The target is a VapC family toxin from Salinibacter ruber, part of a type II toxin-antitoxin system.

Target sequence: MAPPRRGGRAHSDYAKGTGRGSDQGSQGGREGGLTPVFSEQSERRVRALNPPVISRLTDVELHSALAKKVRRDELTEEDAQRVQELFRDHCDRGLYHTVSIQDTDFLQARRWMAQRSTALRTLDALHLATANRHELRILTADRVMNRAGRHLDLPVERLREE

Starting design, an 89-residue minibinder: MKRVLFSADLLLYLLLRIVEFFRKAYKKYKEMAKNSDDPEEPEKYYKKKLEIADEFLENILEAMEENPEALSFEKVEKYFKKFDKQLDE

Structure prediction before any mutation:
């Protein structure tokens, strides 16, 4: 019998081993007063603004990044759940404008990757292609995406560290 | 003004900063609950922190709409620091 993969039941086993440290898991999340939510007044003010755009990939990427940080002990499961709940609350309130990835975005991303002139990863290239199709500006904290934007003459802005 | 797409790394950065702010607030809330005779005082403090987080996000979105090129980590941290100080009064 092959040993089970760690991912098959590993998360629940970890939670069992740290039961006292995961009061969040037994208490049900938002009822503990830890999860931020927008007030009704703030929600109306934010909706009057031009909302930031995310893609269908952004949701998946966010959850993947959270899982990675938890596995590396860079983030507790409790805080990962708080981030997840905050993002879900924002989406439920319509604070983001969500766009889909289309076949033409895959073709455009492939063309850029075939140039072999950037360090873009596949998902970054899809983000850029989707934004380009919608004539969006892109705001990122990532140097690779910013440098690629300059090389490809795309409107990518990087959050400055200064 | 054209809309701006947030990359996943930017979104994660902003959400984590907000969560960190609330973790600090919750720690102080628990400390106040141990030391205060009035159970409403810690709840009032925590609700005020929630309002500040809402205001922080509104300011970021408003700055994005006006001039996204001028937004920086320094400006984001300045907004956070400013609102955190208001609560500690």
């Amino acid at each position: 019998m092959a040993p089970p993969r760690r991912g098959g039941r590993a998360h629940s086993d970890y939670a069992k081993g740290t039961g006292r440290g995961s009061d969040q898991g037994s208490q049900g999340g938002r009822e503990g007063g830890l999860t931020p939510v927008f007030s009704e007044q703030s929600e109306r003010r934010v909706r009057a603004l031009n909302p930031p755009v995310i893609s269908r990939l952004t949701d998946v990427e966010l959850h993947s990044a959270l899982a990675k940080k938890v596995r590396r002990d860079e983030l507790t499961e409790e805080d990962a759940q708080r981030v997840q709940e905050l993002f879900r609350d924002h989406c439920d309130r319509g604070l983001y404008h969500t766009v889909s990835i289309q076949d033409t975005d895959f073709l455009q991303a492939r063309r850029w990757m075939a140039q072999r002139s950037t360090a873009l990863r596949t998902l970054d290239a899809l983000h850029l292609a989707t934004a380009n199709r919608h004539e969006l500006r892109i705001l990122t904290a990532d140097r690779v995406m910013n440098r690629a934007g300059r090389h490809l003459d795309l409107p990518v802005e990087r959050l400055r560290e200064e | 003004m054209k809309r701006v797409l947030f990359s996943a790394d930017l979104l994660l950065y902003l959400l984590l900063r907000i969560v960190e702010f609330f973790r600090k607030a919750y720690k102080k809330y628990k400390e106040m609950a141990k030391n205060s005779d009035d159970p409403e005082e810690p709840e009032k403090y925590y609700k005020k922190k929630l309002e500040i987080a809402d205001e922080f996000l509104e300011n970021i979105l408003e700055a994005m709409e006006e001039n996204p090129e001028a937004l920086s980590f320094e400006k984001v941290e300045k907004y956070f620091k400013k609102f955190d100080k208001q609560l500690d009064e």

The site spans strand and helical surfaces of the target. The binder's N-terminal segment forms backbone hydrogen bonds with target Val53, Arg137 and Leu139, its first helix lies against Leu62, Val83, Leu86 and Phe87, and its second passes Ser42, Arg45 and Val46. All structures and binding effects described here are predictions, not measurements. Mutations always refer to the binder, and each variant is compared with the running best, initially the starting design.

Glu58→Leu replaces a second-helix residue that rests on target Ser42, Arg45 and Val46 and forms a salt bridge with Arg45. Predicted binding is improved, and this variant becomes the running best. Leucine lies against Ser42 and Arg45, while binder Asn59 gains a hydrogen bond to Arg45 and binder Asp54 a salt bridge with target Arg93. Nonpolar packing, perhaps along the arginine's aliphatic stem, seems to outweigh the lost charge pair.

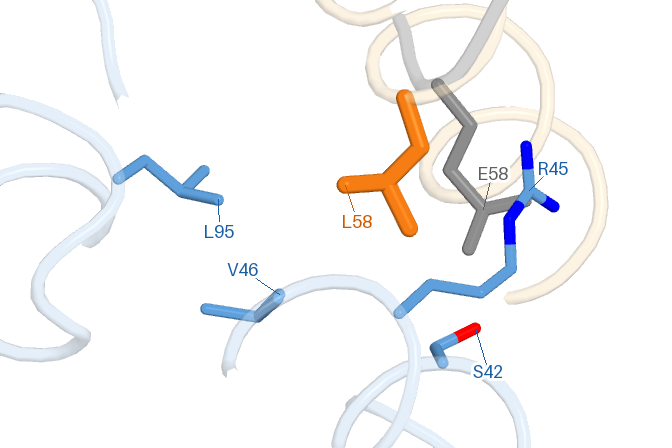
Glu58→Leu beside target Ser42, Arg45 and Val46, with the old side chain gray, the new one orange and target residues blue. Each close-up shows one of several predicted models, with close polar atoms joined by dashes; the text goes by what most predictions agree on, which may be fewer bonds.

Leu58→Gln puts an amide in place of the leucine contacting target Ser42 and Arg45. The mutation is predicted to be damaging, so leucine stays. Glutamine only grazes this surface, the binder shifts, and its Asp54 loses the salt bridge with target Arg93. Both polar residues thus trail leucine, suggesting a preference for hydrophobic character.

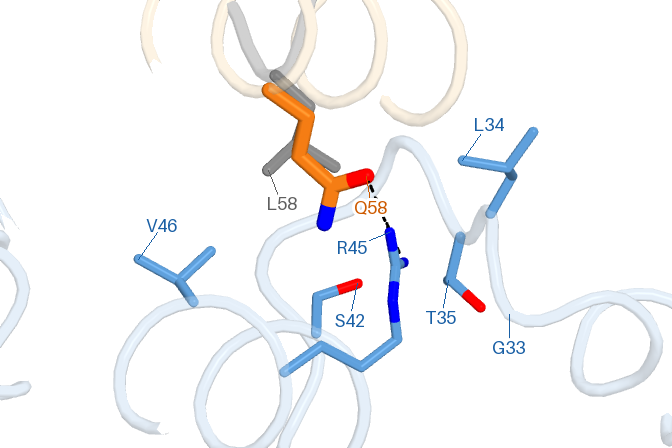
Leu58→Gln near target Ser42, Arg45 and Val46, with the old binder superposed on the new pose.

One helical turn along, Glu62→Ala removes a salt bridge with target Arg45. Predicted binding is unchanged, and the mutation is not kept. Alanine makes only faint contact with target Arg45 and Leu49. The ion pair probably contributes little, as is common where water competes for both charges.

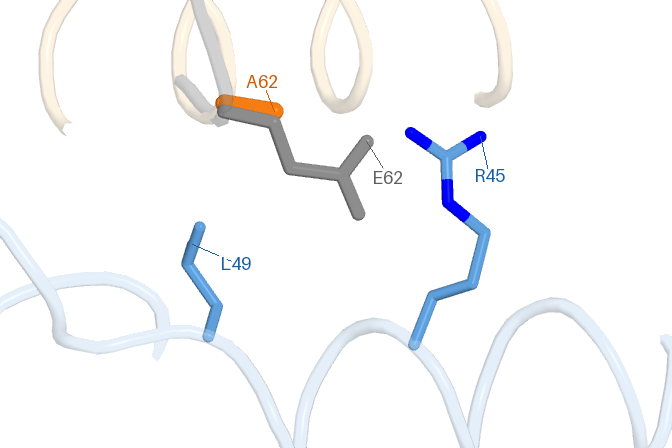
Glu62→Ala with target Arg45 and Leu49.

Glu69→Met alters a loop residue that lies against target Glu157, bringing like charges together. It is predicted to be tolerated, and the running best stands. Methionine keeps the contact without the charge, so any repulsion there was presumably mild.

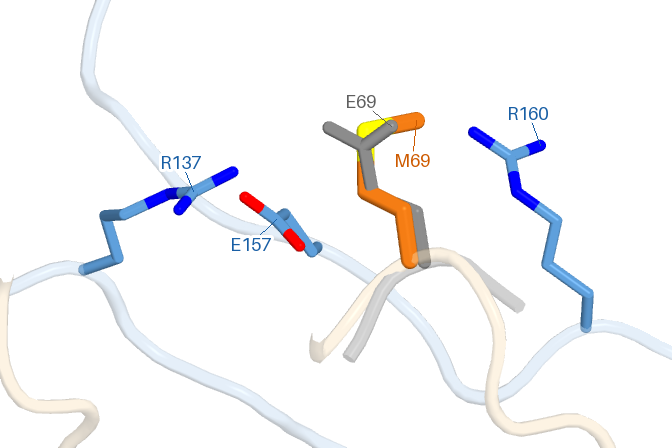
Glu69→Met among target Arg137, Glu157 and Arg160.

Leu61→Ala shortens a second-helix side chain that sits on target Leu49, Pro52 and Leu95. This is predicted to leave binding about the same, and leucine is retained. Alanine reaches only Pro52, but the binder repositions, bringing its Leu57 against target Tyr96 and giving its Glu65 a hydrogen bond to the side chain of target Asn50. These gains may offset the lost packing.

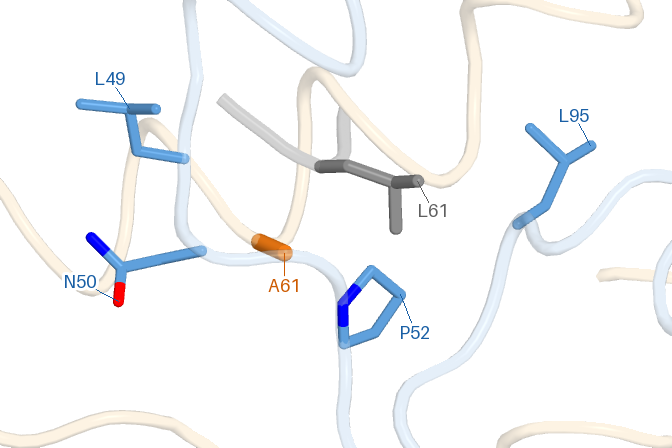
Leu61→Ala with target Leu49, Asn50, Pro52 and Leu95.

In the loop before the third helix, Leu71→Tyr changes a residue in contact with target Leu159. Predicted binding is unchanged, and the variant is set aside. The ring scarcely meets Leu159, suggesting that little depends on close packing from this position.

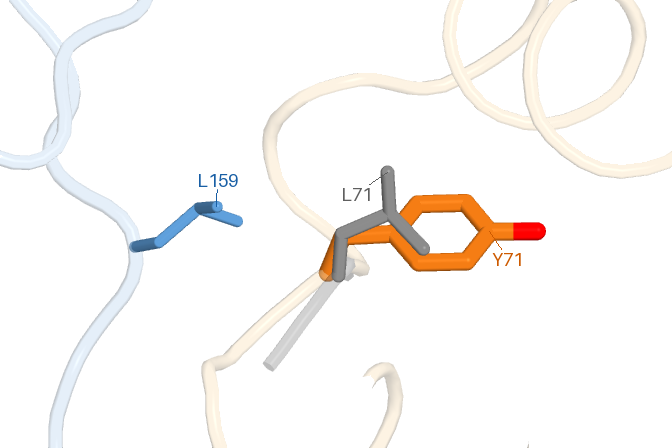
Leu71→Tyr next to target Leu159.

Lys2→Arg exchanges basic residues near the N-terminus, where the lysine has no stable target contact in the running best. The exchange is predicted to be tolerated but is not adopted. Arginine leans on target Arg137, while binder Met64 loses contact with target Leu139, apparently an even trade.

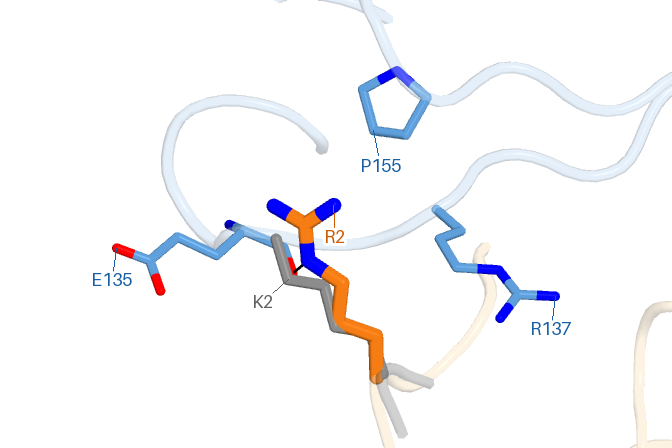
Lys2→Arg near target Glu135, Arg137 and Pro155.

Lys30→Arg makes the same exchange in the first helix, again at a lysine without a lasting target partner. Predicted binding stays level, as does the running best. Arginine forms a salt bridge with target Asp13, but this glycine-rich N-terminal stretch is probably flexible, and holding it in place may cost as much as the bridge returns.

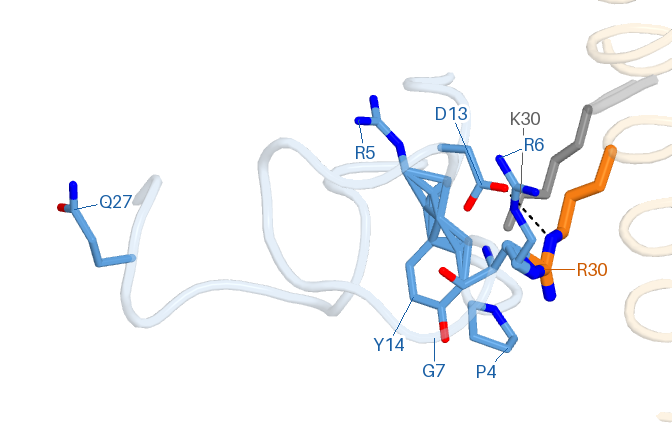
Lys30→Arg near target Arg5, Arg6, Asp13 and Tyr14.

Leu61→Glu introduces an acid where leucine meets target Leu49, Pro52 and Leu95. It is predicted to diminish binding and is discarded. Only the Pro52 contact survives, and binder Asp54 and Asn59 lose their bonds to target Arg93 and Arg45, respectively. Since alanine is tolerated with equally limited reach, the likely cost is an unpaired charge against a nonpolar patch.

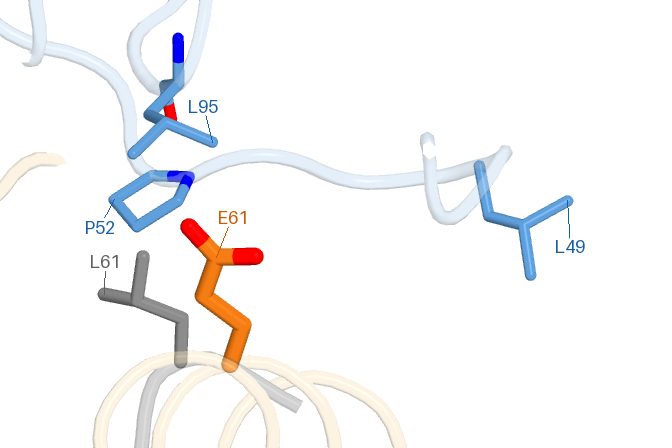
Leu61→Glu facing target Leu49, Pro52 and Leu95.

Leu61→Tyr offers an aromatic ring in place of the same leucine on target Leu49, Pro52 and Leu95. Here predicted binding is unchanged, and leucine remains. Tyrosine rests on target Val46 and Pro52, and binder Glu62 and Met64 take up contacts with Leu49 and Pro52, respectively. The patch seems able to accommodate extra bulk without rewarding it.

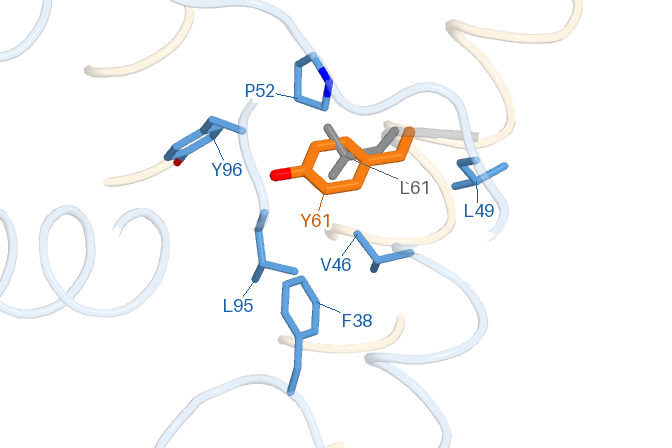
Leu61→Tyr among target Val46, Leu49, Pro52 and Leu95.

With Leu61→Asn, a small, neutral amide replaces that leucine and its nonpolar contacts. The mutation is predicted to be tolerated, though it is not carried forward. Asparagine touches target Pro52 and hydrogen-bonds to the backbone of target Asn50. Polarity therefore appears acceptable at this position when it is uncharged and finds a partner.

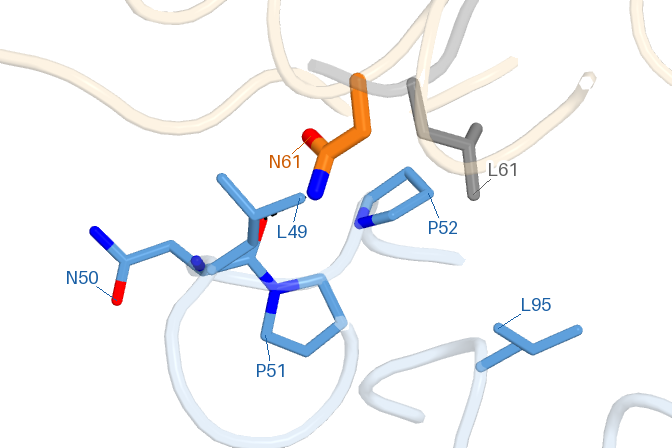
Leu61→Asn with target Asn50, Pro51 and Pro52.

Glu74→Lys reverses the charge of a third-helix residue that touches the target's C-terminal Glu162. The change is predicted to boost binding and joins Leu58 in the running best. Lysine also lies against Glu162, but no salt bridge appears. Although the charges are now opposite, the contacts themselves do not explain the gain.

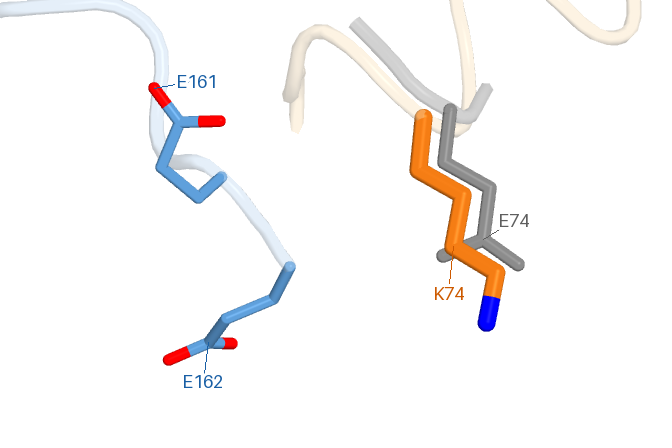
Glu74→Lys beside target Glu161 and Glu162.

Lys74→Asp swaps the lysine against target Glu162 for a short acid. Predicted binding is unchanged, so lysine is kept. Aspartate maintains the contact, and elsewhere binder Glu55 gains a salt bridge with target Arg45. Because an acid does about as well as lysine, simple charge complementarity is an inadequate account of this position.

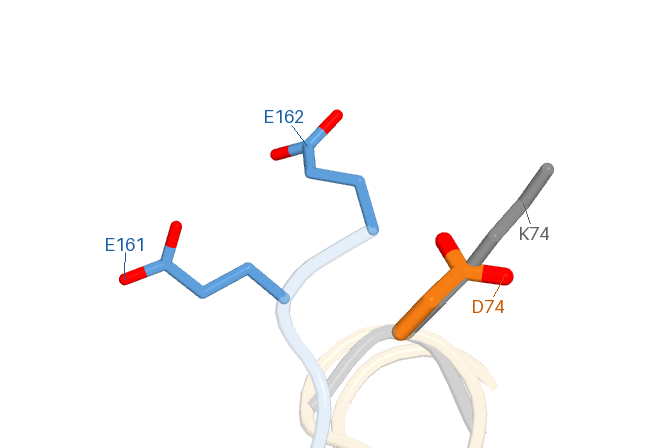
Lys74→Asp beside target Glu161 and Glu162.

Leu50→Met changes a second-helix residue resting on target Pro36. It is predicted to be tolerated and leaves the running best as it was. Methionine merely brushes target Gly33, Thr35 and Pro36, a loop that probably offers little firm surface to either side chain.

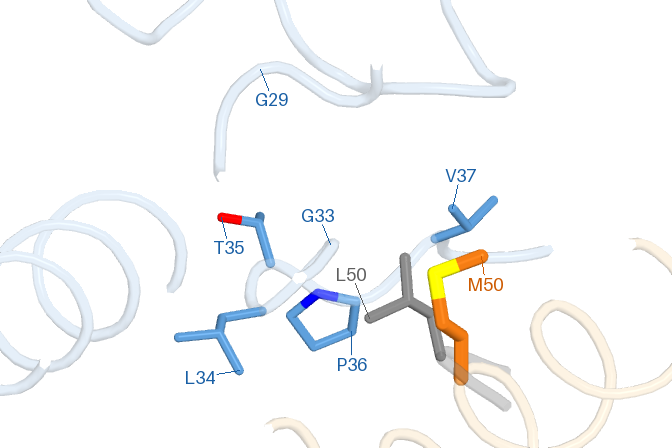
Leu50→Met along target Gly33, Leu34, Thr35 and Pro36.

Ser7→Met lengthens the residue just before the first helix, where serine touches target Thr140 and Met145, hydrogen-bonds to Thr140 and pairs its backbone with target Leu139. The mutation is predicted to be advantageous and enters the running best. Methionine gives up those hydrogen bonds but extends its packing to target His127 and Ile138. Binder Leu5 also gains target Ile54 and His127, and binder Phe6 gains target Tyr96. Filling this largely nonpolar recess seems worth more than the lost polar bonds, including one from binder Asp9 to the backbone of target Asp142.

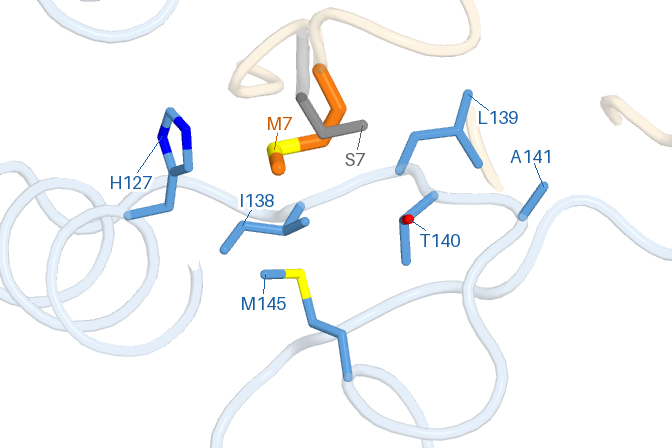
Ser7→Met among target His127, Ile138, Thr140 and Met145.

Phe22→Tyr adds a hydroxyl to a first-helix ring that has no persistent target contact in the running best. Predicted binding is unchanged, and phenylalanine stays. Tyrosine only skims target Leu86, probably lying too near the edge of the interface to matter.

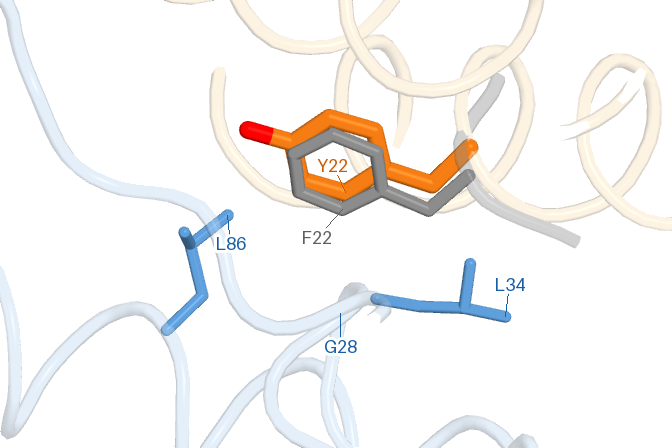
Phe22→Tyr near target Gly28, Leu34 and Leu86.

Phe73→Arg replaces a third-helix residue that lies on target Ala141, Leu159 and Glu161 and shares a backbone hydrogen bond with target Arg160. The substitution is predicted to be tolerated, and it is not retained. Arginine loses Ala141 and Leu159 but keeps Glu161 and the backbone bond, which may matter more here than the ring does.

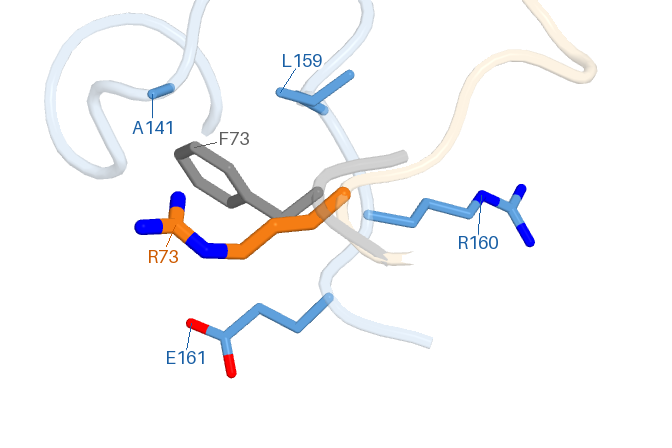
Phe73→Arg with target Ala141, Leu159, Arg160 and Glu161.

The best design overall carries Ser7→Met/Glu58→Leu/Glu74→Lys. Its predicted binding is greatly improved over that of the starting design, and its interface is modelled with confidence.

Final design: MKRVLFMADLLLYLLLRIVEFFRKAYKKYKEMAKNSDDPEEPEKYYKKKLEIADEFLLNILEAMEENPEALSFKKVEKYFKKFDKQLDE

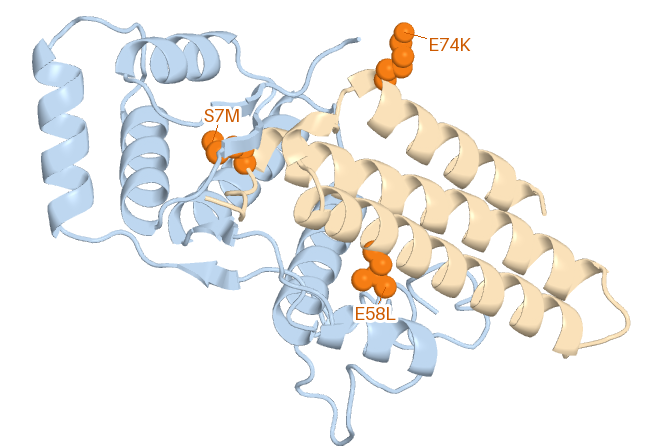
The final complex, with the target pale blue, the binder pale orange and the side chains that differ from the start as orange spheres.

For this target, the predictions favor a broad hydrophobic interface anchored by backbone pairing. Binder residues 3 to 6 pair with target Val53 and Arg137, while binder Leu11, Leu12, Leu15, Leu16 and Val19 cover the surface around target Leu62, Val83 and Phe87. Binder Arg23 and Asp54 add salt bridges with target Asp79 and Arg93, respectively. These roles are read from the modelled structure, since none of those residues is mutated here.

Among the tested binder positions, the predictions favor a long nonpolar side chain such as methionine at 7, reaching target His127 and Ile138, and leucine at 58, against target Ser42 and Arg45. Position 61 accepts uncharged residues of varied size, and at 74 lysine or aspartate is preferred to glutamate, for reasons that remain unclear. The choices to avoid are glutamate or glutamine at 58 and glutamate at 61. Little predicted benefit comes from the peripheral substitutions tried elsewhere, or from a new salt bridge to the target's N-terminal stretch.